# Review of a minibinder against a PNKP phosphatase domain protein

The target was a polynucleotide kinase PNKP phosphatase domain-containing protein from Actinomycetes.

Target sequence: MIFDMDGTLCDVRRIRHLIDGPGSFHAFHTASVDCPPHAWVVDAARAHHAAGRAVLVVTARSARYRHHTAWWLALHGVPSEAMWMRGRQDHRPDYAVKRDILASIRRRYRPVMAYDDNPEVIRLWREEGIGVEVVPGWDTTA

Starting binder sequence: MSEEDKEQIRELAKEIFNSPDMSPKEILEAAARYPMFKGFSIEEIQKVLRTAEPQKLFREAGDEHLR

Backbone model:
């Protein structure tokens, strides 16, 4: 089971505007440690883990913020067994990053379902034969 | 929360950032080893850590490692 972080596990709606400001990614990722979960998504991750399925976190966050992300997952009890992130110097679109991550995952896992909110990444999962639970909230009204 | 408790949480943050690859499970296990959390359930540890101003703690510890 693949779980996206921003907008999926972590409700980043309050801080999404920081991406567009000065120092934008650092401000966003630093603030993200205080963001609330999407409770139903975290509950789904727990349910899959309890059923014996691997919970894999796949995020386009830069690996420079690995510790921030791991802290958040710990605090909210997400039962992830592994996490893949964007490389520190990887500036490609999220779907391109996640395509490469999927190739790495498939060396050890057979992912069949993903939770995600980003339309381009949702299209990637479906093209790769992975079912998708779409998390609402991606819209551009924020 | 006492100053001694706050110091333990700061030390936990340093431990996390000095570790190259610490999983969420390992973070909670590390927290449970600190005296302030003796006898605490995982949920109790999580509640305390959520209220300990984590953005400020990670800014202080993380800036050293992000530079």
């Amino acid at each position: 089971m693949i779980f996206d972080m921003d907008g999926t596990l972590c409700d980043v709606r309050r801080i999404r505007h920081l991406i567009d400001g000065p120092g934008s990614f650092h401000a966003f990722h630093t603030a993200s440690v205080d963001c609330p979960p999407h409770a139903w998504v975290v509950d789904a991750a727990r349910a899959h883990h309890a059923a014996g399925r691997a919970v894999l976190v796949v995020t386009a966050r830069s690996a420079r913020y690995r510790h921030h992300t791991a802290w958040w997952l710990a605090l909210h009890g997400v039962p992830s067994e592994a996490m893949w992130m964007r490389g520190r110097q990887d500036h490609r679109p999220d779907y391109a990053v996640k395509r490469d991550i999927l190739a790495s995952i498939r060396r050890r896992y057979r992912p069949v379902m993903a939770y995600d909110d980003n339309p381009e990444v949702i299209r990637l999962w479906r093209e790769e034969g992975i079912g998708v639970e779409v998390v609402p909230g991606w819209d551009t009204t924020a | 929360m006492s100053e001694e408790d706050k110091e333990q949480i700061r030390e936990l943050a340093k431990e996390i950032f000095n570790s190259p690859d610490m999983s969420p499970k390992e973070i909670l296990e590390a927290a449970a080893r600190y005296p302030m959390f003796k006898g605490f359930s995982i949920e109790e540890i999580q509640k305390v850590l959520r209220t300990a101003e984590p953005q400020k703690l990670f800014r202080e510890a993380g800036d050293e490692h992000l530079r």

All structures and effects on binding were computed rather than measured, and may be mistaken.

Design 1. With valine in place of both Met22 and Pro54, the predicted interaction was far stronger than the starting binder's, and this became the baseline. Loop residue 22 stayed at the interface's edge, and Val54 in helix 4 lay against target Trp71, as proline had. Binder Gln55 gained hydrogen bonds to target Trp71 and the Val33 backbone. Removing proline may have let the helix settle differently, though neither substitution was tested alone.

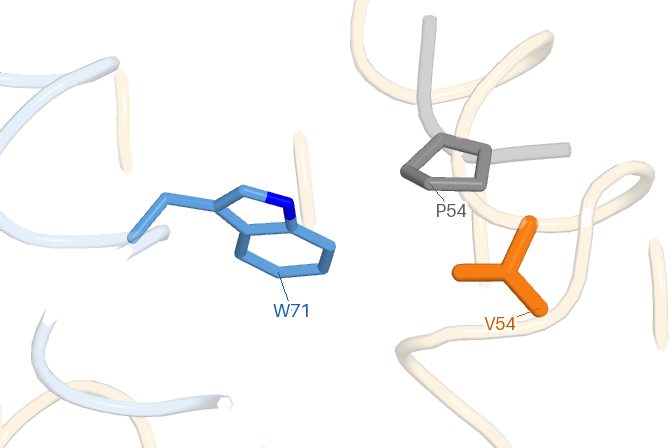
Valine in place of Pro54 beside target Trp71, with the old binder overlaid on the new pose (old side chain gray, new orange, target blue). Each close-up shows one of several predicted models, with close polar atoms joined by dashes; the text counts only contacts that most of the models share.

Design 2. Carrying aspartate in place of Phe17 and glutamate in place of Leu66, the modelled complex appeared far less stable than the baseline. In helix 1, Asp17 traded packing against target His67 and His68 for a hydrogen bond to His67. In helix 4, Glu66 lost leucine's packing against target Arg64 and Tyr65 and its backbone hydrogen bond to Arg64. Carboxylates probably covered these surfaces poorly.

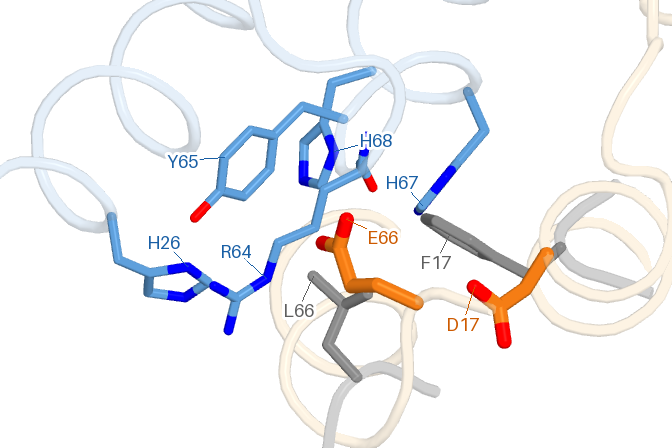
Aspartate at 17 and glutamate at 66, with target His26, Arg64, Tyr65, His67 and His68.

Design 3. Asparagine in place of Gln55, with glutamine in place of Leu66, brought a large predicted loss in complex formation against the baseline. No reliable pose emerged, so the new contacts were unknown. Shortening residue 55 and making residue 66 polar may have loosened both ends of helix 4.

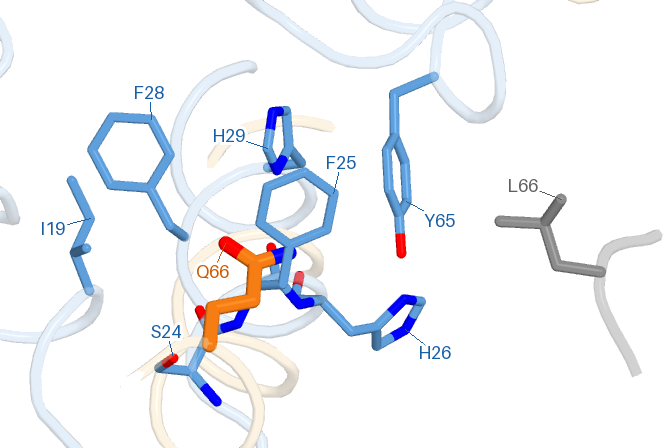
Glutamine in place of Leu66, overlaid on the earlier pose near target Phe25, His26, His29 and Tyr65.

Design 4. With serine in place of Asp5, leucine in place of Ala13 and lysine in place of Arg67, the predicted interaction kept about the strength of the baseline, which was retained. Leu13 in helix 1 reached target Trp71, but other packing lapsed, including that of binder Ile16 against target His67, perhaps cancelling the benefit. Binder positions 5 and 67 made no lasting contact.

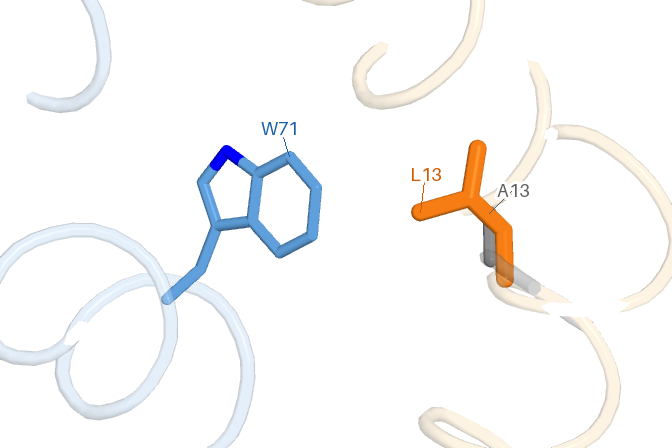
Leucine in place of Ala13, beside target Trp71.

Design 5. With tyrosine in place of both Phe58 and Leu66, the computed complex looked less stable than the baseline. Both kept their packing partners. Tyr58 in helix 4 added hydrogen bonds to target His67 and His68, and Tyr66 also reached target His26 and His68. These richer contacts did not explain the loss, although burying a hydroxyl can cost more than its bonds repay.

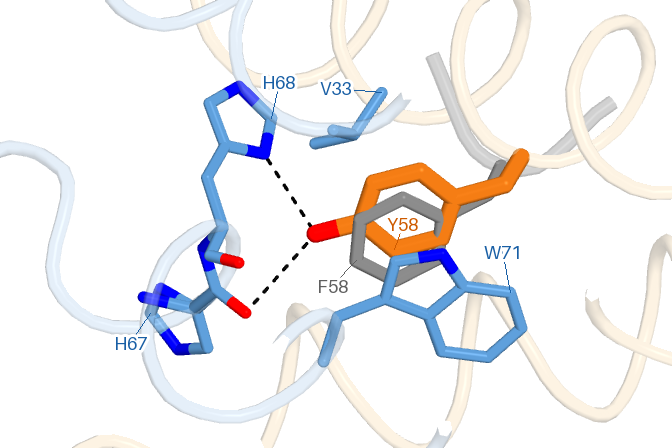
Tyrosine in place of Phe58, among target Val33, His67, His68 and Trp71.

Design 6. Serine in place of Asp5, asparagine in place of Gln8 and lysine in place of Arg59 gave a predicted gain in complex formation, and all were carried into the new baseline. Like arginine, Lys59 in helix 4 rested against target Thr30 and Val33 and formed a salt bridge with Asp34. Binder positions 5 and 8 stayed off the interface, so the contacts left the gain unexplained.

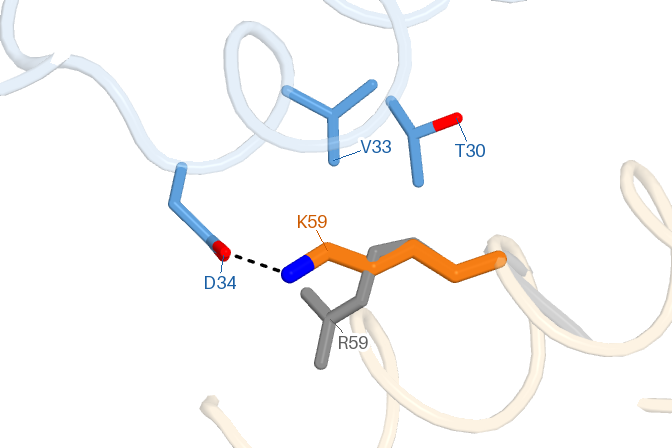
Lysine in place of Arg59, with target Thr30, Val33 and Asp34.

Design 7. With arginine in place of Leu49 and alanine in place of both Gln55 and Leu66, the predicted interaction was far weaker than the baseline's. The binder could not be placed with confidence. Leu49 in helix 3 had covered target Trp71 and Leu75, a nonpolar patch probably ill suited to a charge, and the alanines removed side chains that had hydrogen-bonded or packed.

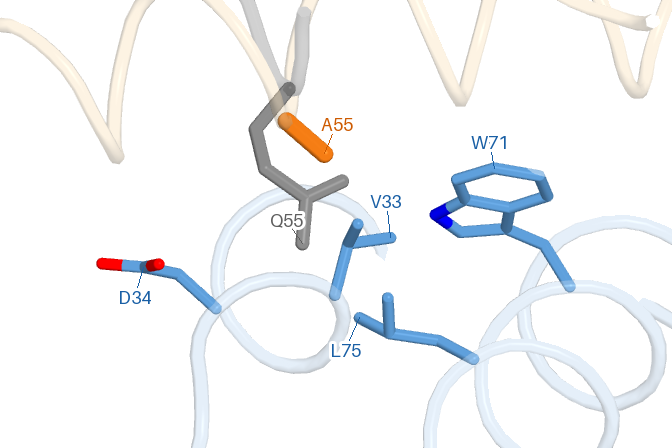
Alanine in place of Gln55, with target Val33, Asp34, Trp71 and Leu75.

Design 8. Carrying glutamate in place of Ser23 and histidine in place of Gln46, the modelled complex appeared less stable than the baseline. Loop residue Glu23 gained a salt bridge to target Arg66. His46 in helix 3 preserved glutamine's hydrogen bond to the target Ala74 backbone and its packing against Leu75. Nothing in these contacts accounted for the decline.

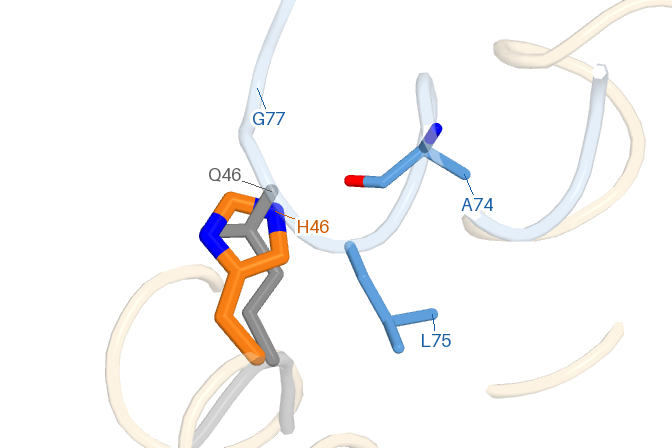
Histidine in place of Gln46, near target Ala74, Leu75 and Gly77.

Design 9. Phenylalanine in place of Val22, asparagine in place of Gln55 and glutamine in place of Leu66 produced a predicted loss in complex formation against the baseline. Phe22 only grazed the target, and Asn55 hydrogen-bonded to target Asp34 and Trp71 but no longer to the Val33 backbone. Gln66 gave up leucine's hold on target Arg64 and Tyr65. Either missing interaction could have mattered.

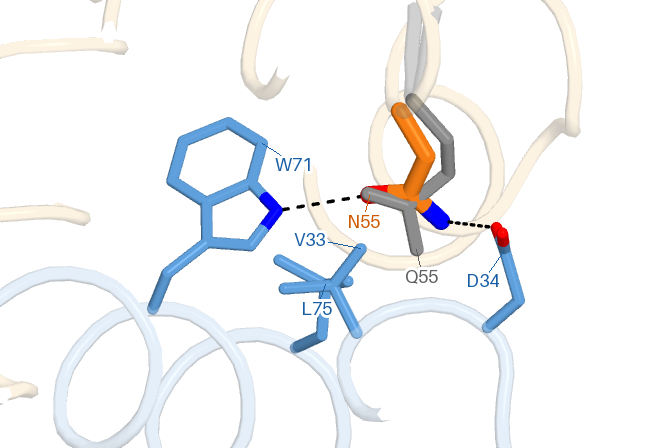
Asparagine in place of Gln55, with target Val33, Asp34, Trp71 and Leu75.

Design 10. With leucine in place of Ala13, methionine in place of Val22 and glutamate in place of Asp63, the predicted interaction roughly matched the baseline, which stood. Glu63 in helix 4 kept aspartate's hydrogen bond to target His26, and Met22 remained peripheral. Leu13 again met target Trp71, while binder Ile16 and Phe17 lost packing against target His67 and His68 respectively, suggesting an even trade.

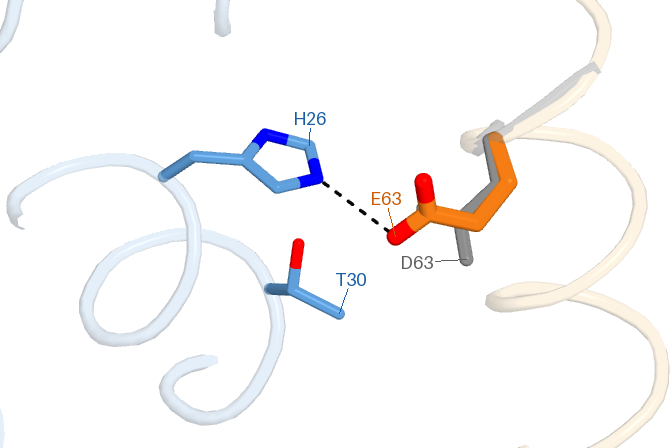
Glutamate in place of Asp63, near target His26 and Thr30.

Design 11. With isoleucine in place of both Val22 and Phe58, the computed complex seemed less stable than the baseline. Residue 22 skimmed the target as before. Phe58 had spanned target Val33, His68 and Trp71, whereas Ile58 reached only Trp71, so the smaller, branched side chain probably underfilled the site.

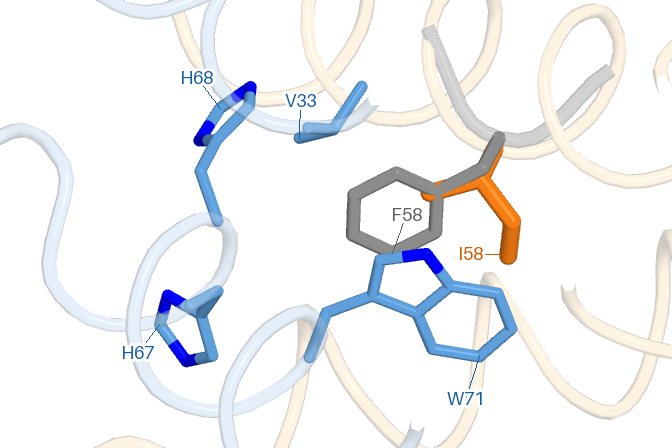
Isoleucine in place of Phe58, among target Val33, His67, His68 and Trp71.

Design 12. For lysine in place of Ile16 with histidine in place of Gln55, the predicted consequence was a large loss in complex formation against the baseline. No dependable pose was found. Ile16 in helix 1 had lain against target His67 and Trp71, where a charge may have been costly, and histidine may not have reproduced glutamine's hydrogen-bonding geometry.

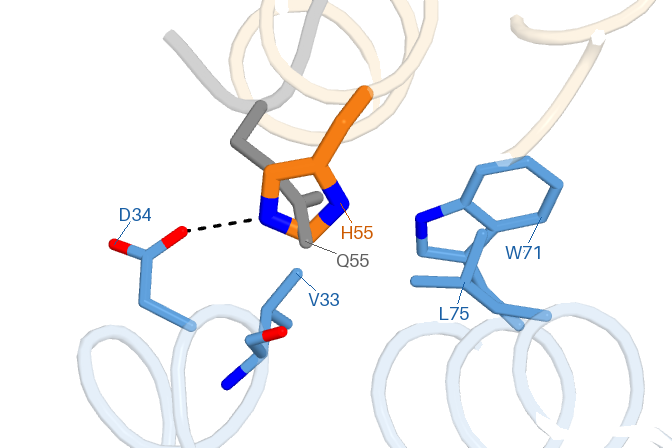
Histidine in place of Gln55, with target Val33, Asp34, Trp71 and Leu75.

Design 13. With methionine in place of Val22, tyrosine in place of Phe40 and glutamate in place of Asp63, the interaction kept about the same predicted strength, and the baseline stayed. Met22 merely brushed target Ala70, loop residue 40 made no persistent contact, and either acid at 63 bonded to target His26.

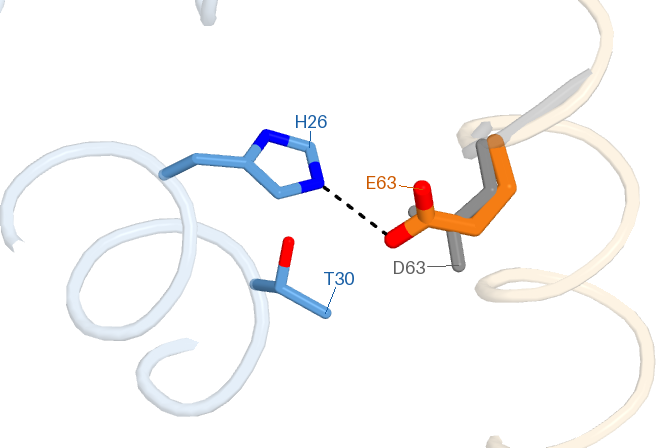
Glutamate in place of Asp63, beside target His26 and Thr30.

Design 14. Carrying glutamine in place of Asn8, methionine in place of Val22 and leucine in place of Met36, the modelled complex appeared about as stable as the baseline, which was kept. Binder positions 8 and 36 lay outside the interface, and 22 at its margin. The repeated tolerance of Met22 suggested, indirectly, that Val54 had mattered more in design 1.

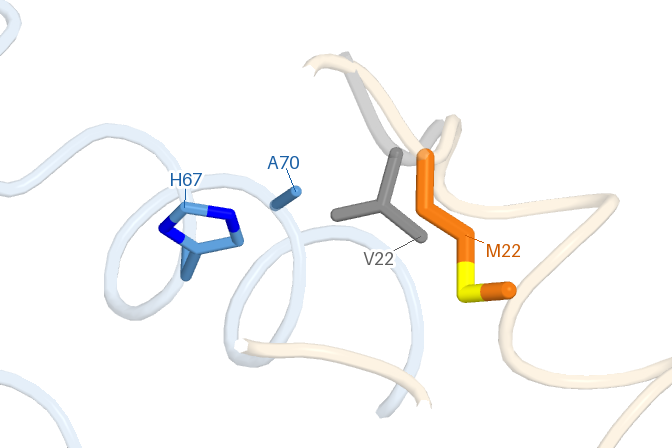
Methionine in place of Val22, near target His67 and Ala70.

Design 15. Glutamate in place of Leu28, proline in place of Arg50 and tyrosine in place of Phe58 led to a large predicted loss in complex formation against the baseline. The pose was too uncertain to read. Leu28 in helix 2 had rested against target Ala74, and Arg50 had hydrogen-bonded to the target Leu75 backbone. A charge on nonpolar surface, proline in helix 3 or the added hydroxyl could each have contributed.

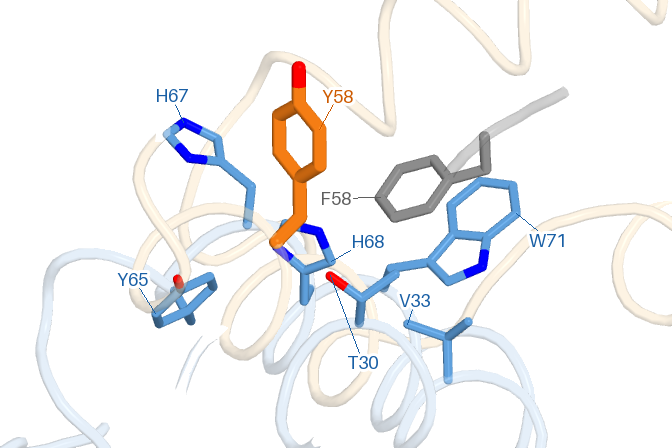
Tyrosine in place of Phe58, overlaid on the earlier pose near target Val33, His67, His68 and Trp71.

Design 16. With arginine in place of Lys59 and alanine in place of Leu66, the predicted interaction lost strength against the baseline. Arg59 kept the salt bridge to target Asp34 but not the packing against Thr30. Ala66, probably too short for target Arg64 and Tyr65, made no sustained contact. The effects could not be separated.

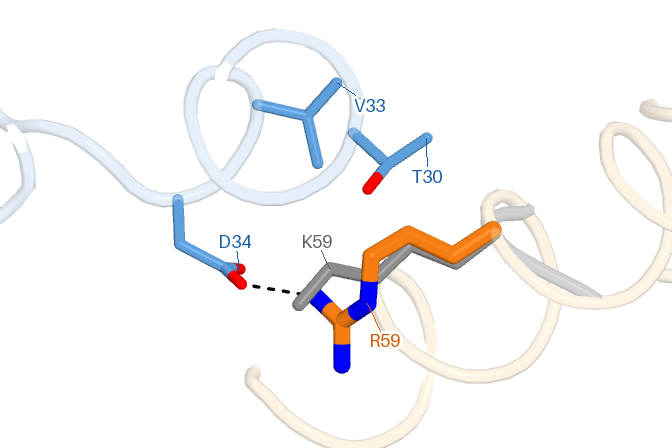
Arginine in place of Lys59, with target Thr30, Val33 and Asp34.

Design 17. Carrying isoleucine in place of Phe17, threonine in place of Asp21 and leucine in place of Val22, the computed complex appeared far less stable than the baseline. Ile17 held target His67 but lost His68, while loop residues 21 and 22 remained marginal. Target His67 also lost binder Ile16's packing and Ser19's backbone hydrogen bond. This stretch may have shifted in a way that new contacts from helix 4 could not offset.

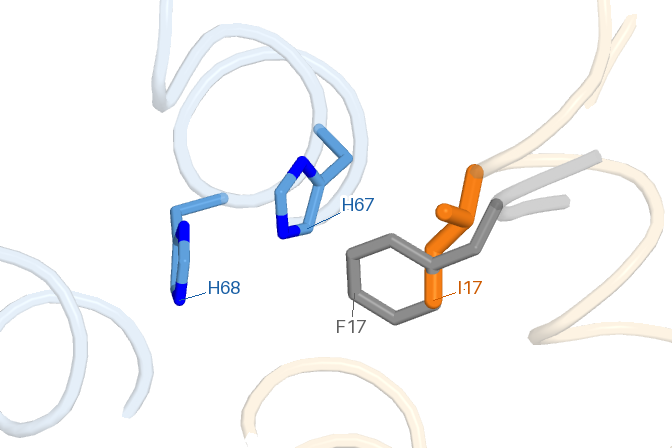
Isoleucine in place of Phe17, beside target His67 and His68.

Design 6 was the best overall, with a confidently modelled interface and far better predicted binding than the start. It carried Ser5, Asn8, Val22, Val54 and Lys59.

Final binder sequence: MSEESKENIRELAKEIFNSPDVSPKEILEAAARYPMFKGFSIEEIQKVLRTAEVQKLFKEAGDEHLR

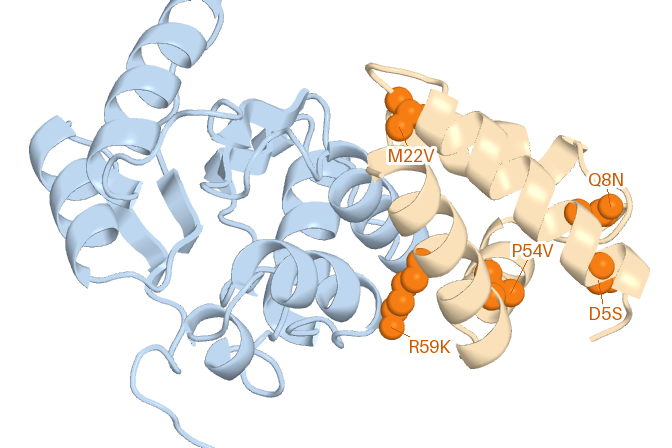
The final complex, with the target pale blue, the binder pale orange and side chains differing from the start as orange spheres.

The predictions favored nonpolar cover for the target helix bearing Trp71, Ala74 and Leu75, supplied by binder Ile16, Pro24, Ile27, Leu28, Leu49 and Val54. They preferred phenylalanine at binder positions 17 and 58, both against target His68, and leucine at 66, against target Arg64 and Tyr65. Among polar groups, they favored Gln55 bridging target Val33 and Trp71, Lys59 paired with target Asp34, and either acid at 63 facing target His26. Binder Gln46 and Arg50 added hydrogen bonds to the target backbone.

The predictions disfavored designs that put charges at the packing positions or replaced binder Phe17, Gln55, Phe58 or Leu66, though substitutions always came in groups and individual preferences remained inferences. Adding hydrogen bonds or a salt bridge did not reliably improve predicted binding.